How does a small helical protein hold on to a surface where oily side chains lie among charged ones? Covering a leucine or a phenylalanine is usually rewarding, but covering a polar group strips away its water, and something has to replace those hydrogen bonds. That was the problem posed by this site on an RNA polymerase sigma factor from Burkholderiales.

The target was: MTLVPSNPEQARDDDWGSVLTDVATRQDRAAFARLFAHFAPRVKRYLMQCGSPDVLAEELTQDAMAAVWRKATLFDPGRAAASTWIFAIARNLRVDALRRRQGLESRADDDVGAFDFDQLESDQPSPEDHLETQRLNQRLHGALARLPPEQLQVLRLSYFDDEPHVRIAAELGIPLGTAKSRVRLAVAQLRRLLER

The starting design, an 88-residue minibinder, was: SKTVQEKIAEPLAKLADKSYDEISDEQVSDVVRQILEDVGLPGGELEKELSRKMIFMLKRGEEDGLSVEDALYLIYIYFSLVLSPMVQ

Co-folded model of the target and the binder:
Amino acid sequence: MTLVPSNPEQARDDDWGSVLTDVATRQDRAAFARLFAHFAPRVKRYLMQCGSPDVLAEELTQDAMAAVWRKATLFDPGRAAASTWIFAIARNLRVDALRRRQGLESRADDDVGAFDFDQLESDQPSPEDHLETQRLNQRLHGALARLPPEQLQVLRLSYFDDEPHVRIAAELGIPLGTAKSRVRLAVAQLRRLLER
Amino acid sequence: SKTVQEKIAEPLAKLADKSYDEISDEQVSDVVRQILEDVGLPGGELEKELSRKMIFMLKRGEEDGLSVEDALYLIYIYFSLVLSPMVQ
């Protein structure tokens, strides 16, 4: 007898597909938290590499991870790797956002504000009991969007991502001490925006 | 009763008067468990995953020279973002 079955079993130990399947079949919240910690920073990096501004990339990342939770039952590990599937969600959300912004820009002059509000509808039916959490999420999202971009970037990379500090300073082209001071400024600003 | 914001923030605030050296892994787990209970989510593996992230963020805050209170504030924001899709 060959050892072929042990190879498939070993592959599952490192397989995000198994983790995502647990979300789909058992609504496994711990599995989702692991996916979030791993994929949220990678999705955001991807979206920024595609040209999305930091604030938009953060918004799209949150939308993508929420969609991963809601749509996990549509994932088929026989058809795609989990990363491929998650990044496809993120890519589609980016395309939709660009389409809306291009339409807005083509009509830009006097009507921009009113059109934006009508086109940014809420998701398809979430449970009715999500309203308070949606308000909290929107408030946090709004506060993060109001940070100076350099503060948001360092905060995200240092705490929300799993990146080492050396990479942060190198990626942003700043001294490490500057990165640390920007984190402190970001926290102070978030307190002003959220705690009143 | 308590808002979701208060349910996440209040257990974290219990650690705010401690130094980093005074916060044990067990205390982190206890705080995370309380948050999950308050927002109506099961503990178990979710508690372990969030505890691991909280320990990471506390260590990073110490390295950055943040007060414990400021590190806990960032944890509050992160937990709010992660938990909101799962909370009713």
């Amino acid at each position: 007898m060959t050892l072929v079955p042990s190879n498939p079993e070993q592959a599952r130990d490192d397989d995000w597909g198994s983790v995502l399947t647990d979300v789909a079949t058992r609504q496994d919240r711990a599995a989702f938290a692991r996916l979030f910690a791993h994929f949220a920073p990678r999705v955001k990096r991807y979206l920024m590499q595609c040209g999305s501004p930091d604030v938009l990339a953060e918004e799209l990342t949150q939308d993508a991870m929420a969609a991963v939770w809601r749509k996990a039952t549509l994932f088929d590990p026989g058809r795609a790797a989990a990363s491929t599937w998650i990044f496809a969600i993120a890519r589609n959300l980016r395309v939709d956002a660009l389409r809306r912004r291009q339409g807005l820009e083509s009509r830009a002059d006097d009507d921009v504000g009113a059109f934006d509000f009508d086109q940014l509808e809420s998701d398809q039916p979430s449970p009715e009991d999500h309203l308070e959490t949606q308000r909290l999420n929107q408030r946090l999202h709004g506060a993060l969007a109001r940070l100076p971009p350099e503060q948001l970037q360092v905060l995200r990379l240092s705490y929300f991502d799993d990146e080492p500090h050396v990479r942060i300073a190198a990626e942003l082209g700043i001294p490490l001490g500057t990165a640390k001071s920007r984190v402190r400024l970001a926290v102070a600003q978030l307190r002003r925006l959220l705690e009143r | 009763s308590k808002t979701v914001q208060e349910k996440i923030a209040e257990p974290l605030a219990k650690l705010a008067d401690k130094s980093y050296d005074e916060i044990s892994d067990e205390q982190v787990s206890d705080v995370v468990r309380q948050i999950l209970e308050d927002v109506g989510l099961p503990g178990g593996e979710l508690e372990k995953e969030l505890s691991r992230k909280m320990i990471f963020m506390l260590k990073r805050g110490e390295e950055d020279g943040l007060s414990v209170e400021d590190a806990l504030y960032l944890i509050y924001i992160y937990f709010s973002l992660v938990l909101s899709p799962m909370v009713q």

Believable as they may seem, all the structures and binding effects here were computed, not measured. Each round made changes to the best design so far, which we will call the template.

## Round 1: Y73L and I77V

We begin on the binder's fourth helix, where Tyr73 lay against the target's Leu190, Arg191 and Glu195, and Ile77 against Leu190. If tested, Y73L with I77V was expected to come out about level with the template, so the starting design stayed.

Leu73 still met the target's Leu190 and Arg191, while Val77 only grazed its hydrophobic neighbors. Apparently this stretch could tolerate smaller nonpolar side chains.

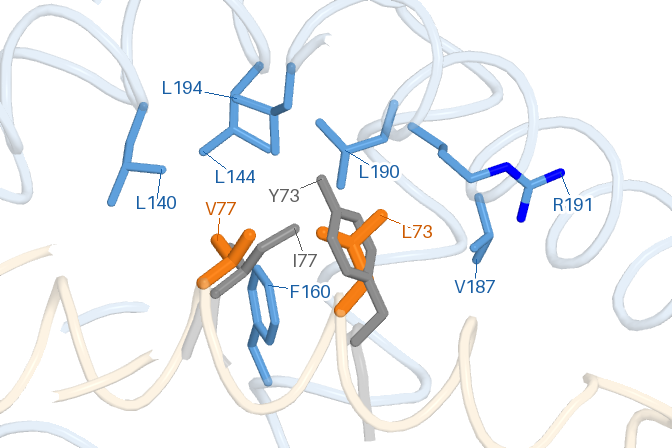
Y73L and I77V, with old side chains gray, new ones orange, and target residues, including Leu190, Arg191 and Leu194, blue. Only one of the repeated predictions is pictured each time, with dashes for its possible hydrogen bonds; the description keeps to bonds found in a majority of the models.

## Round 2: D70E and Q88N

The binder's Asp70 rested on the target's Val187 and formed a salt bridge with Arg191, while its last residue, Gln88, touched target Asp129. The D70E and Q88N variant looked like a worse binder in the prediction.

Glu70 kept the Val187 contact without the salt bridge, the binder's Glu69 lost its backbone hydrogen bond to Arg191, and Asn88 hardly reached the target. An extra methylene may have misplaced the carboxylate, though the shorter side chain at 88 could also have contributed.

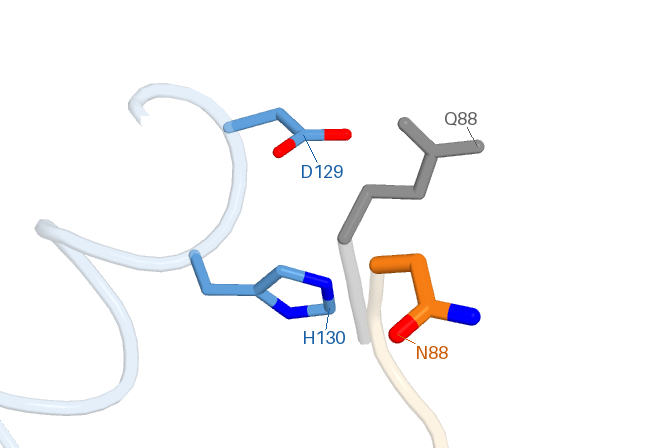
Q88N beside the target's Asp129 and His130.

## Round 3: G65A and L74Y

Gly65, in a binder loop, brushed the target's Arg184, and Leu74, on the fourth helix, nestled among the target's Leu155, Tyr159 and Val187. The computed verdict on G65A with L74Y: strongly unfavorable.

No reliable bound arrangement emerged, leaving no contacts to read. Tyrosine may have overfilled the leucine's space, or alanine may have strained a turn suited to glycine.

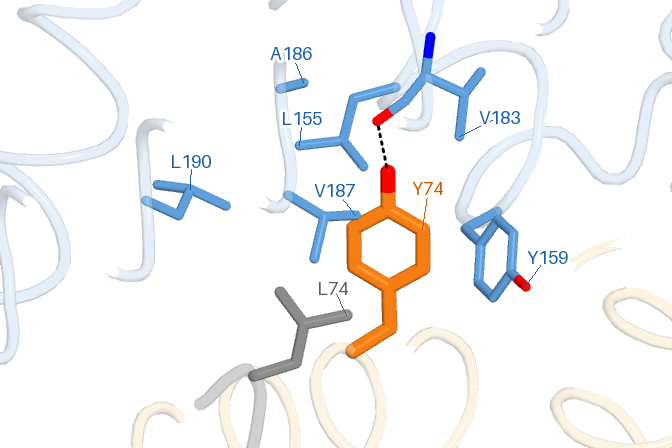
L74Y among the target's Leu155, Tyr159, Val183 and Val187.

## Round 4: Y73L

Here Y73L came alone, replacing the ring that touched the target's Leu190, Arg191 and Glu195. In terms of predicted binding, the variant was essentially unchanged, and it was not kept.

Leucine held on to Leu190 and Arg191 and let go of Glu195, suggesting that neither the aromatic ring nor its hydroxyl was essential.

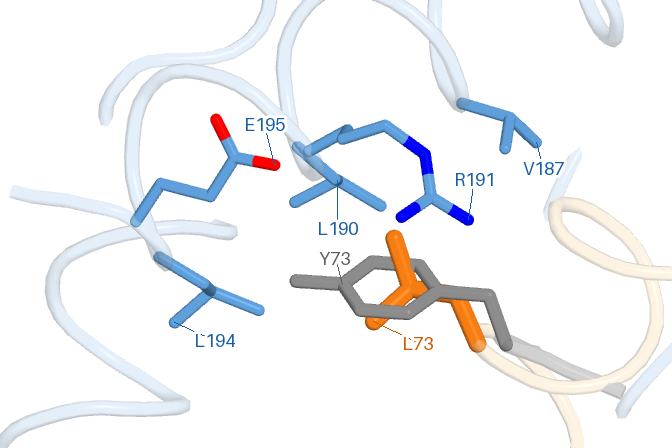
Y73L with the target's Leu190, Arg191 and Glu195.

## Round 5: E49D and Y73W

Glu49, on the binder's third helix, touched the target's Arg34, and Tyr73 still had its original partners. Under E49D and Y73W, modelled affinity hardly moved, and the template stood.

The binder settled differently, with Asp49 free of lasting contacts and Trp73 against the target's Arg191 and Leu194. Position 73 seemed to have room for larger side chains too.

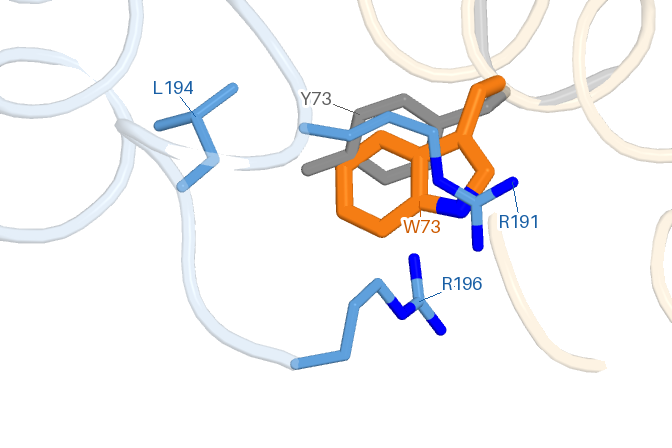
Y73W near the target's Arg191 and Leu194, with the old binder laid onto the new pose.

## Round 6: R60T and L81S

The binder's Arg60, on the third helix, hydrogen-bonded to the target's backbone at Ser158 and Glu163 and lay against Tyr159 and His165. Leu81, on the fourth, touched the target's Gln62 and Leu140. With R60T and L81S, interaction was predicted to be heavily disfavored.

The binder shifted. Thr60 retained only Tyr159 as a partner, and Ser81 scarcely reached Leu140. Losing arginine's long polar reach and leucine's oily surface could each have been costly.

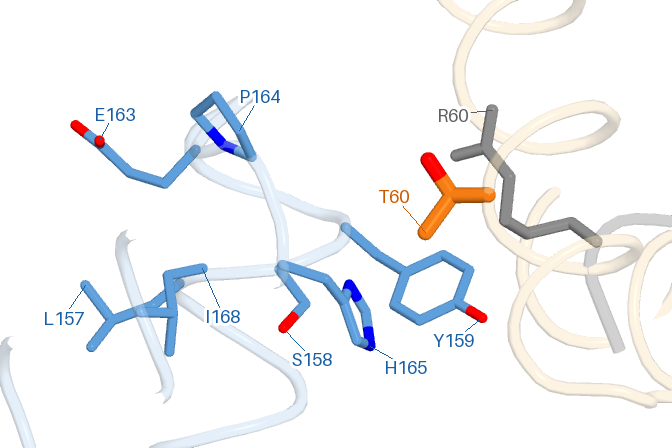
R60T with the target's Ser158, Tyr159, Glu163 and His165.

## Round 7: M86F

Near the end of the binder's fourth helix, Met86 leaned on the target's Arg29, Phe32 and Trp69. Put to a test, M86F was expected to finish ahead of the template, and it became the new one.

Curiously, Phe86 had no consistent target partner. The binder's Leu41, Pro42 and Leu46 left target Arg29, and its Gly61 gained a backbone hydrogen bond to target Tyr159. That bond had also appeared in neutral rounds, so the contacts did not explain the gain.

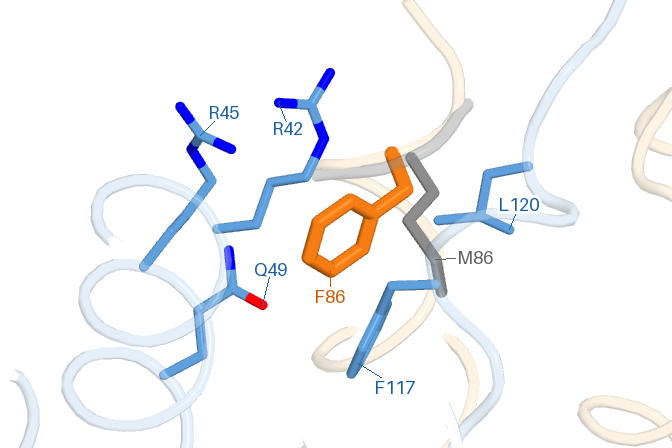
M86F with the target's Arg42, Arg45 and Phe117, the old binder superposed on the new pose.

## Round 8: E49I and Y73M

In this template, Glu49 had no regular partner, and Tyr73 touched the target's Leu190 and Arg191. As modelled, the E49I and Y73M variant looked like neither a better nor a worse binder, and was set aside.

In a shifted pose, Ile49 remained unengaged, while Met73 covered the target's Val187, Leu190 and Arg191. Methionine was apparently another acceptable way to lie along that arginine.

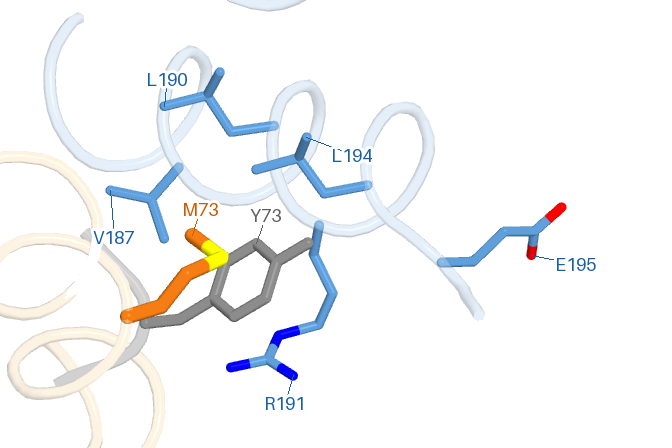
Y73M against the target's Val187, Leu190 and Arg191.

## Round 9: E49F and Q88L

Next came the binder's unengaged Glu49 and its Gln88, which now just skimmed target Pro125. The prediction for E49F with Q88L: no real effect, so the template remained.

The binder repositioned, bringing Phe49 onto the target's Val112, Ala114 and Phe115, and Leu88 onto Thr133 with a backbone hydrogen bond. Notice that added contact brought no evident benefit, perhaps because it was peripheral.

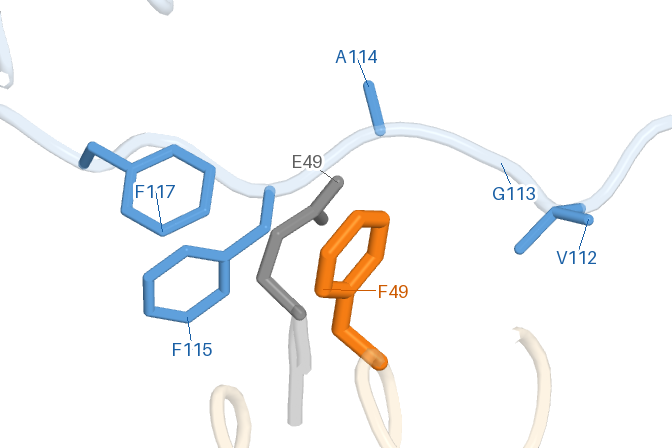
E49F beside the target's Val112, Ala114 and Phe115.

## Round 10: L81F

The binder's Leu81 now sat among the target's Leu140, His141 and Phe160. As for binding, the L81F variant was computed to be impaired.

Phe81 kept those neighbors and added target Leu144, but the binder moved. One reading is that the rigid ring fitted only at the expense of the overall seating.

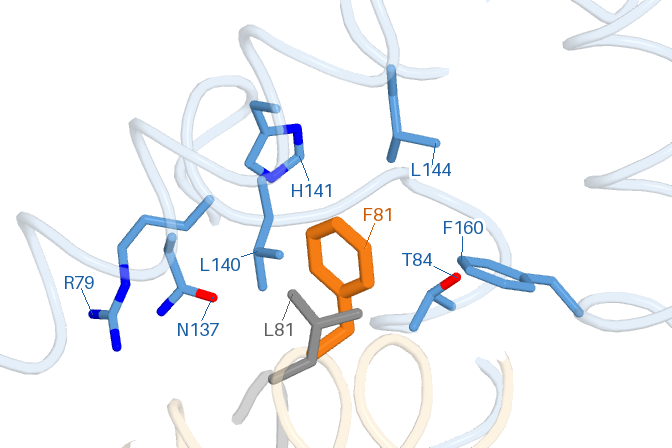
L81F among the target's Leu140, His141, Leu144 and Phe160.

## Round 11: D64Q and G65K

Asp64, ending the binder's third helix, hydrogen-bonded to the target's Tyr159 and His165 and, through its backbone, to Arg184, which Gly65 lightly touched. Under D64Q and G65K, predicted affinity moved downward.

Gln64 kept those bonds and added one to target Ser158, while Lys65 made little contact. However, the pose changed, and the binder's Arg60 and Gly61 lost their backbone bonds to Tyr159. The longer, uncharged glutamine or the loss of glycine may have unsettled this corner.

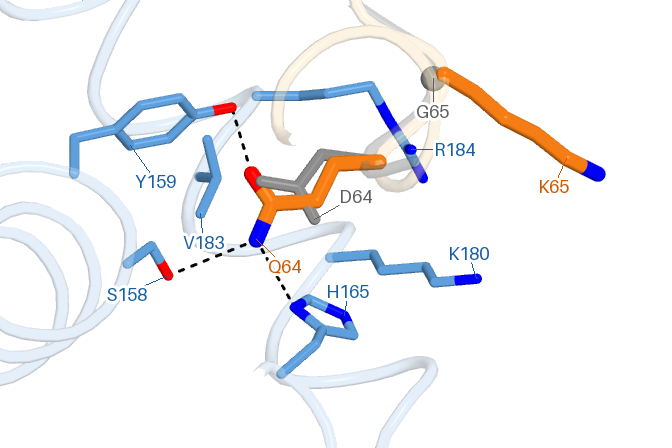
D64Q and G65K near the target's Tyr159, His165 and Arg184, with the old binder overlaid on the new pose.

## Round 12: R60Q and E69M

The binder's Arg60 made hydrogen bonds with the target's Ser158, Tyr159, Glu163 and His165, and the backbone of Glu69, on the fourth helix, bonded to target Arg191. With R60Q and E69M, interaction was expected to be disfavored.

In the altered pose, Gln60 preserved much of that network but lost the bonds to His165 and the Ser158 backbone. Met69 only grazed Arg191. Glutamine was plausibly an incomplete substitute for arginine, although E69M may have shared the cost.

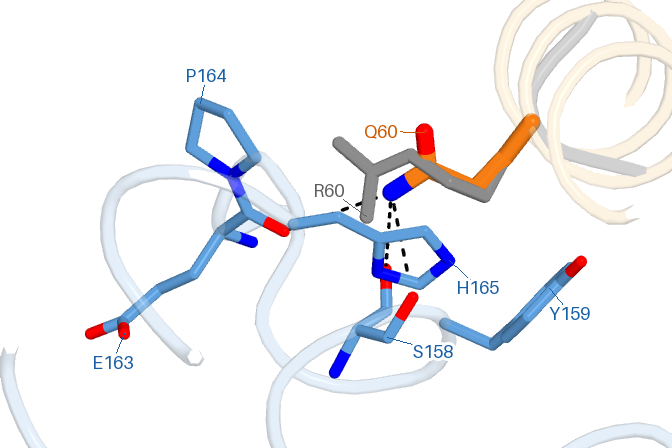
R60Q with the target's Ser158, Glu163 and His165, the old binder laid onto the new pose.

## Round 13: E45A and Y78N

Glu45, on the binder's third helix, had no lasting target contact, and Tyr78, on the fourth, rested against target Phe160. If tested, E45A with Y78N was predicted to fall behind the template.

Ala45 stayed unengaged and Asn78 still met Phe160, but the binder shifted and its Ile77 left target Leu194. A small amide probably suited this oily patch less well than a ring, though an effect of E45A could not be excluded.

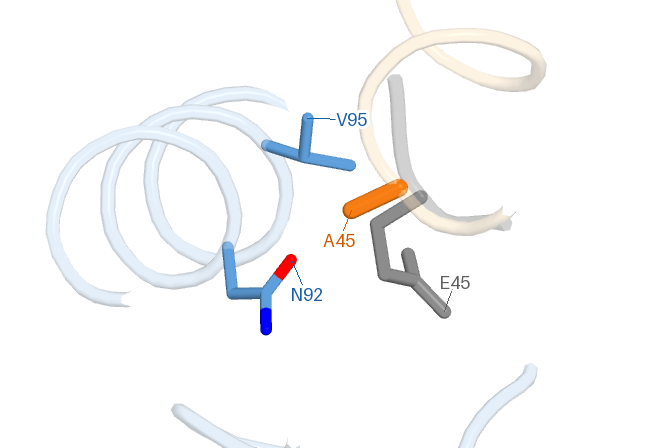
E45A with the target's Asn92 and Val95, the old binder superposed on the new pose.

## Round 14: D64L and P85M

We return to Asp64, with its bonds to the target's Tyr159, His165 and Arg184. Pro85, late in the binder's fourth helix, brushed target Thr133 and Asn137. The D64L and P85M variant looked like a far worse binder in the model.

Leu64 lost those bonds and lay against the target's Ile168, Lys180 and Val183, while Met85 found Phe32 and Phe36. The binder moved, its Lys53 losing a salt bridge to target Asp162 and its Arg60 losing bonds to Ser158 and Tyr159. Disruption of this polar network was the likely cause, though neither change was isolated.

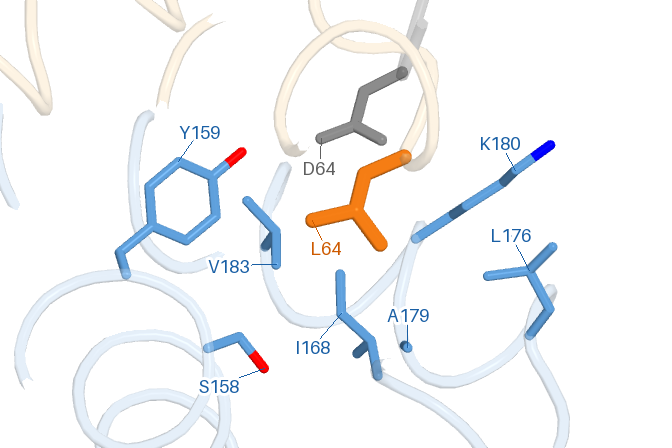
D64L among the target's Tyr159, Ile168, Lys180 and Val183.

## Round 15: L46W and S80Y

The binder's Leu46, on the third helix, now lacked a stable partner, and Ser80, on the fourth, skimmed target Leu136 and Leu140. The computed effect of L46W with S80Y: unfavorable.

Trp46 reached the target's Thr84 and Phe87, and Tyr80 covered both leucines and hydrogen-bonded to target Asn137. But the binder was displaced, loosening the hold of its Thr3 and Val4 on target Glu132. The bulky rings may have bought local contacts at the price of the wider fit.

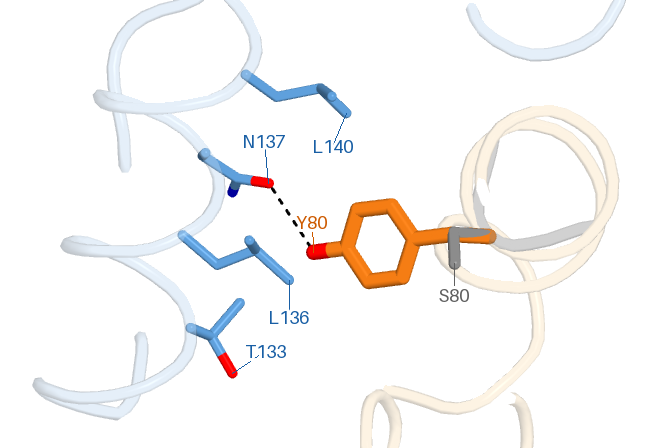
S80Y near the target's Leu136, Asn137 and Leu140, with the old binder overlaid on the new pose.

## Round 16: Y73L and P85A

The binder's Tyr73 lay on target Leu190 and Arg191, and Pro85 was in faint contact with target Thr133 and Asn137. In predicted binding, the Y73L and P85A variant was improved, and it became the template.

In the new pose, Leu73 touched Arg191, Ala85 had no persistent partner, and the binder's Phe86 met target Phe87. Proline lacks the backbone NH that a helix uses, so alanine may have steadied the helix end. Y73L alone had been neutral, which hinted at P85A, but that was on an earlier template, and the credit stayed with the pair.

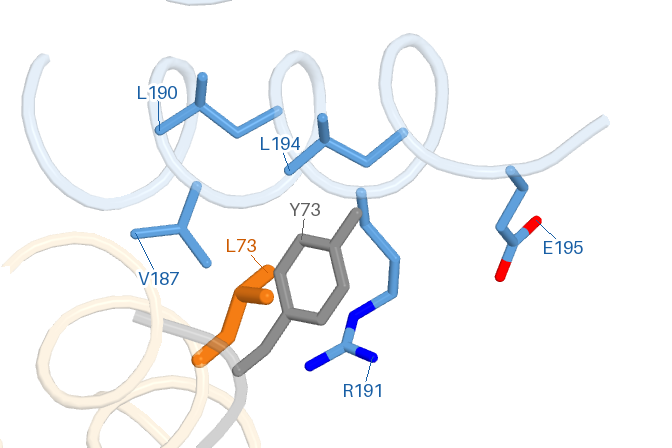
Y73L beside the target's Leu190, Arg191 and Leu194.

## Round 17: L46I and K48T

On the binder's third helix, Leu46 just reached target Thr84, and Lys48 had no regular partner. Under L46I and K48T, computed affinity stayed about where it was, and neither change was kept.

Although the pose shifted, neither new residue engaged the target consistently, probably because both lay outside the main interface.

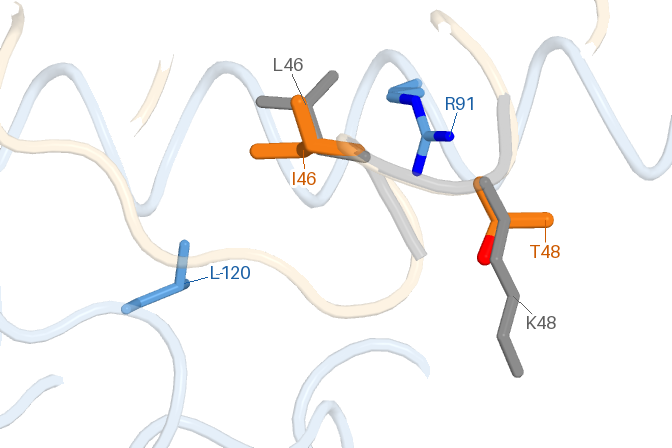
L46I and K48T with the target's Arg91 and Leu120, the old binder laid onto the new pose.

## What this target asked of a binder

The best design came from round 16. It carried Y73L, P85A and M86F, had a confidently modelled interface, and was predicted to bind better than the starting design.

Its sequence was: SKTVQEKIAEPLAKLADKSYDEISDEQVSDVVRQILEDVGLPGGELEKELSRKMIFMLKRGEEDGLSVEDALLLIYIYFSLVLSAFVQ

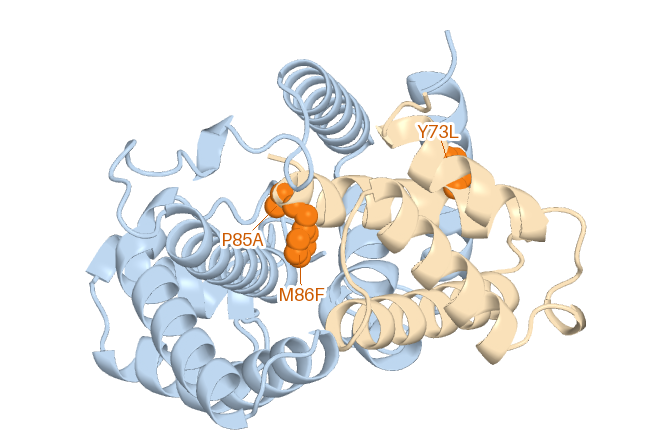
The whole final complex, with the target pale blue, the binder pale orange, and side chains that differ from the start as orange spheres.

The predictions favored a polar grip from the binder's third helix: long, positive Lys53 and Arg60 reaching the target's backbone around Ser158 to Glu163, and short, acidic Asp64 bonding to target Tyr159 and His165. On the fourth helix, they favored Asp70 paired with target Arg191, leucines at 74 and 81 against the patches around target Val187 and Leu140, and an aromatic Tyr78 on target Phe160. Much of this evidence came from paired changes, and for Lys53 from contacts alone.

Binder positions 49 and 73 accepted varied side chains, and the predicted gains came with phenylalanine at 86 and with alanine at 85 alongside leucine at 73. The designs to avoid, by these predictions, were those that shortened Arg60, replaced Asp64, Gly65 or Asp70, put small polar residues at 78 or 81, or placed rings at 74, 80 or 81, even when a ring touched more of the target.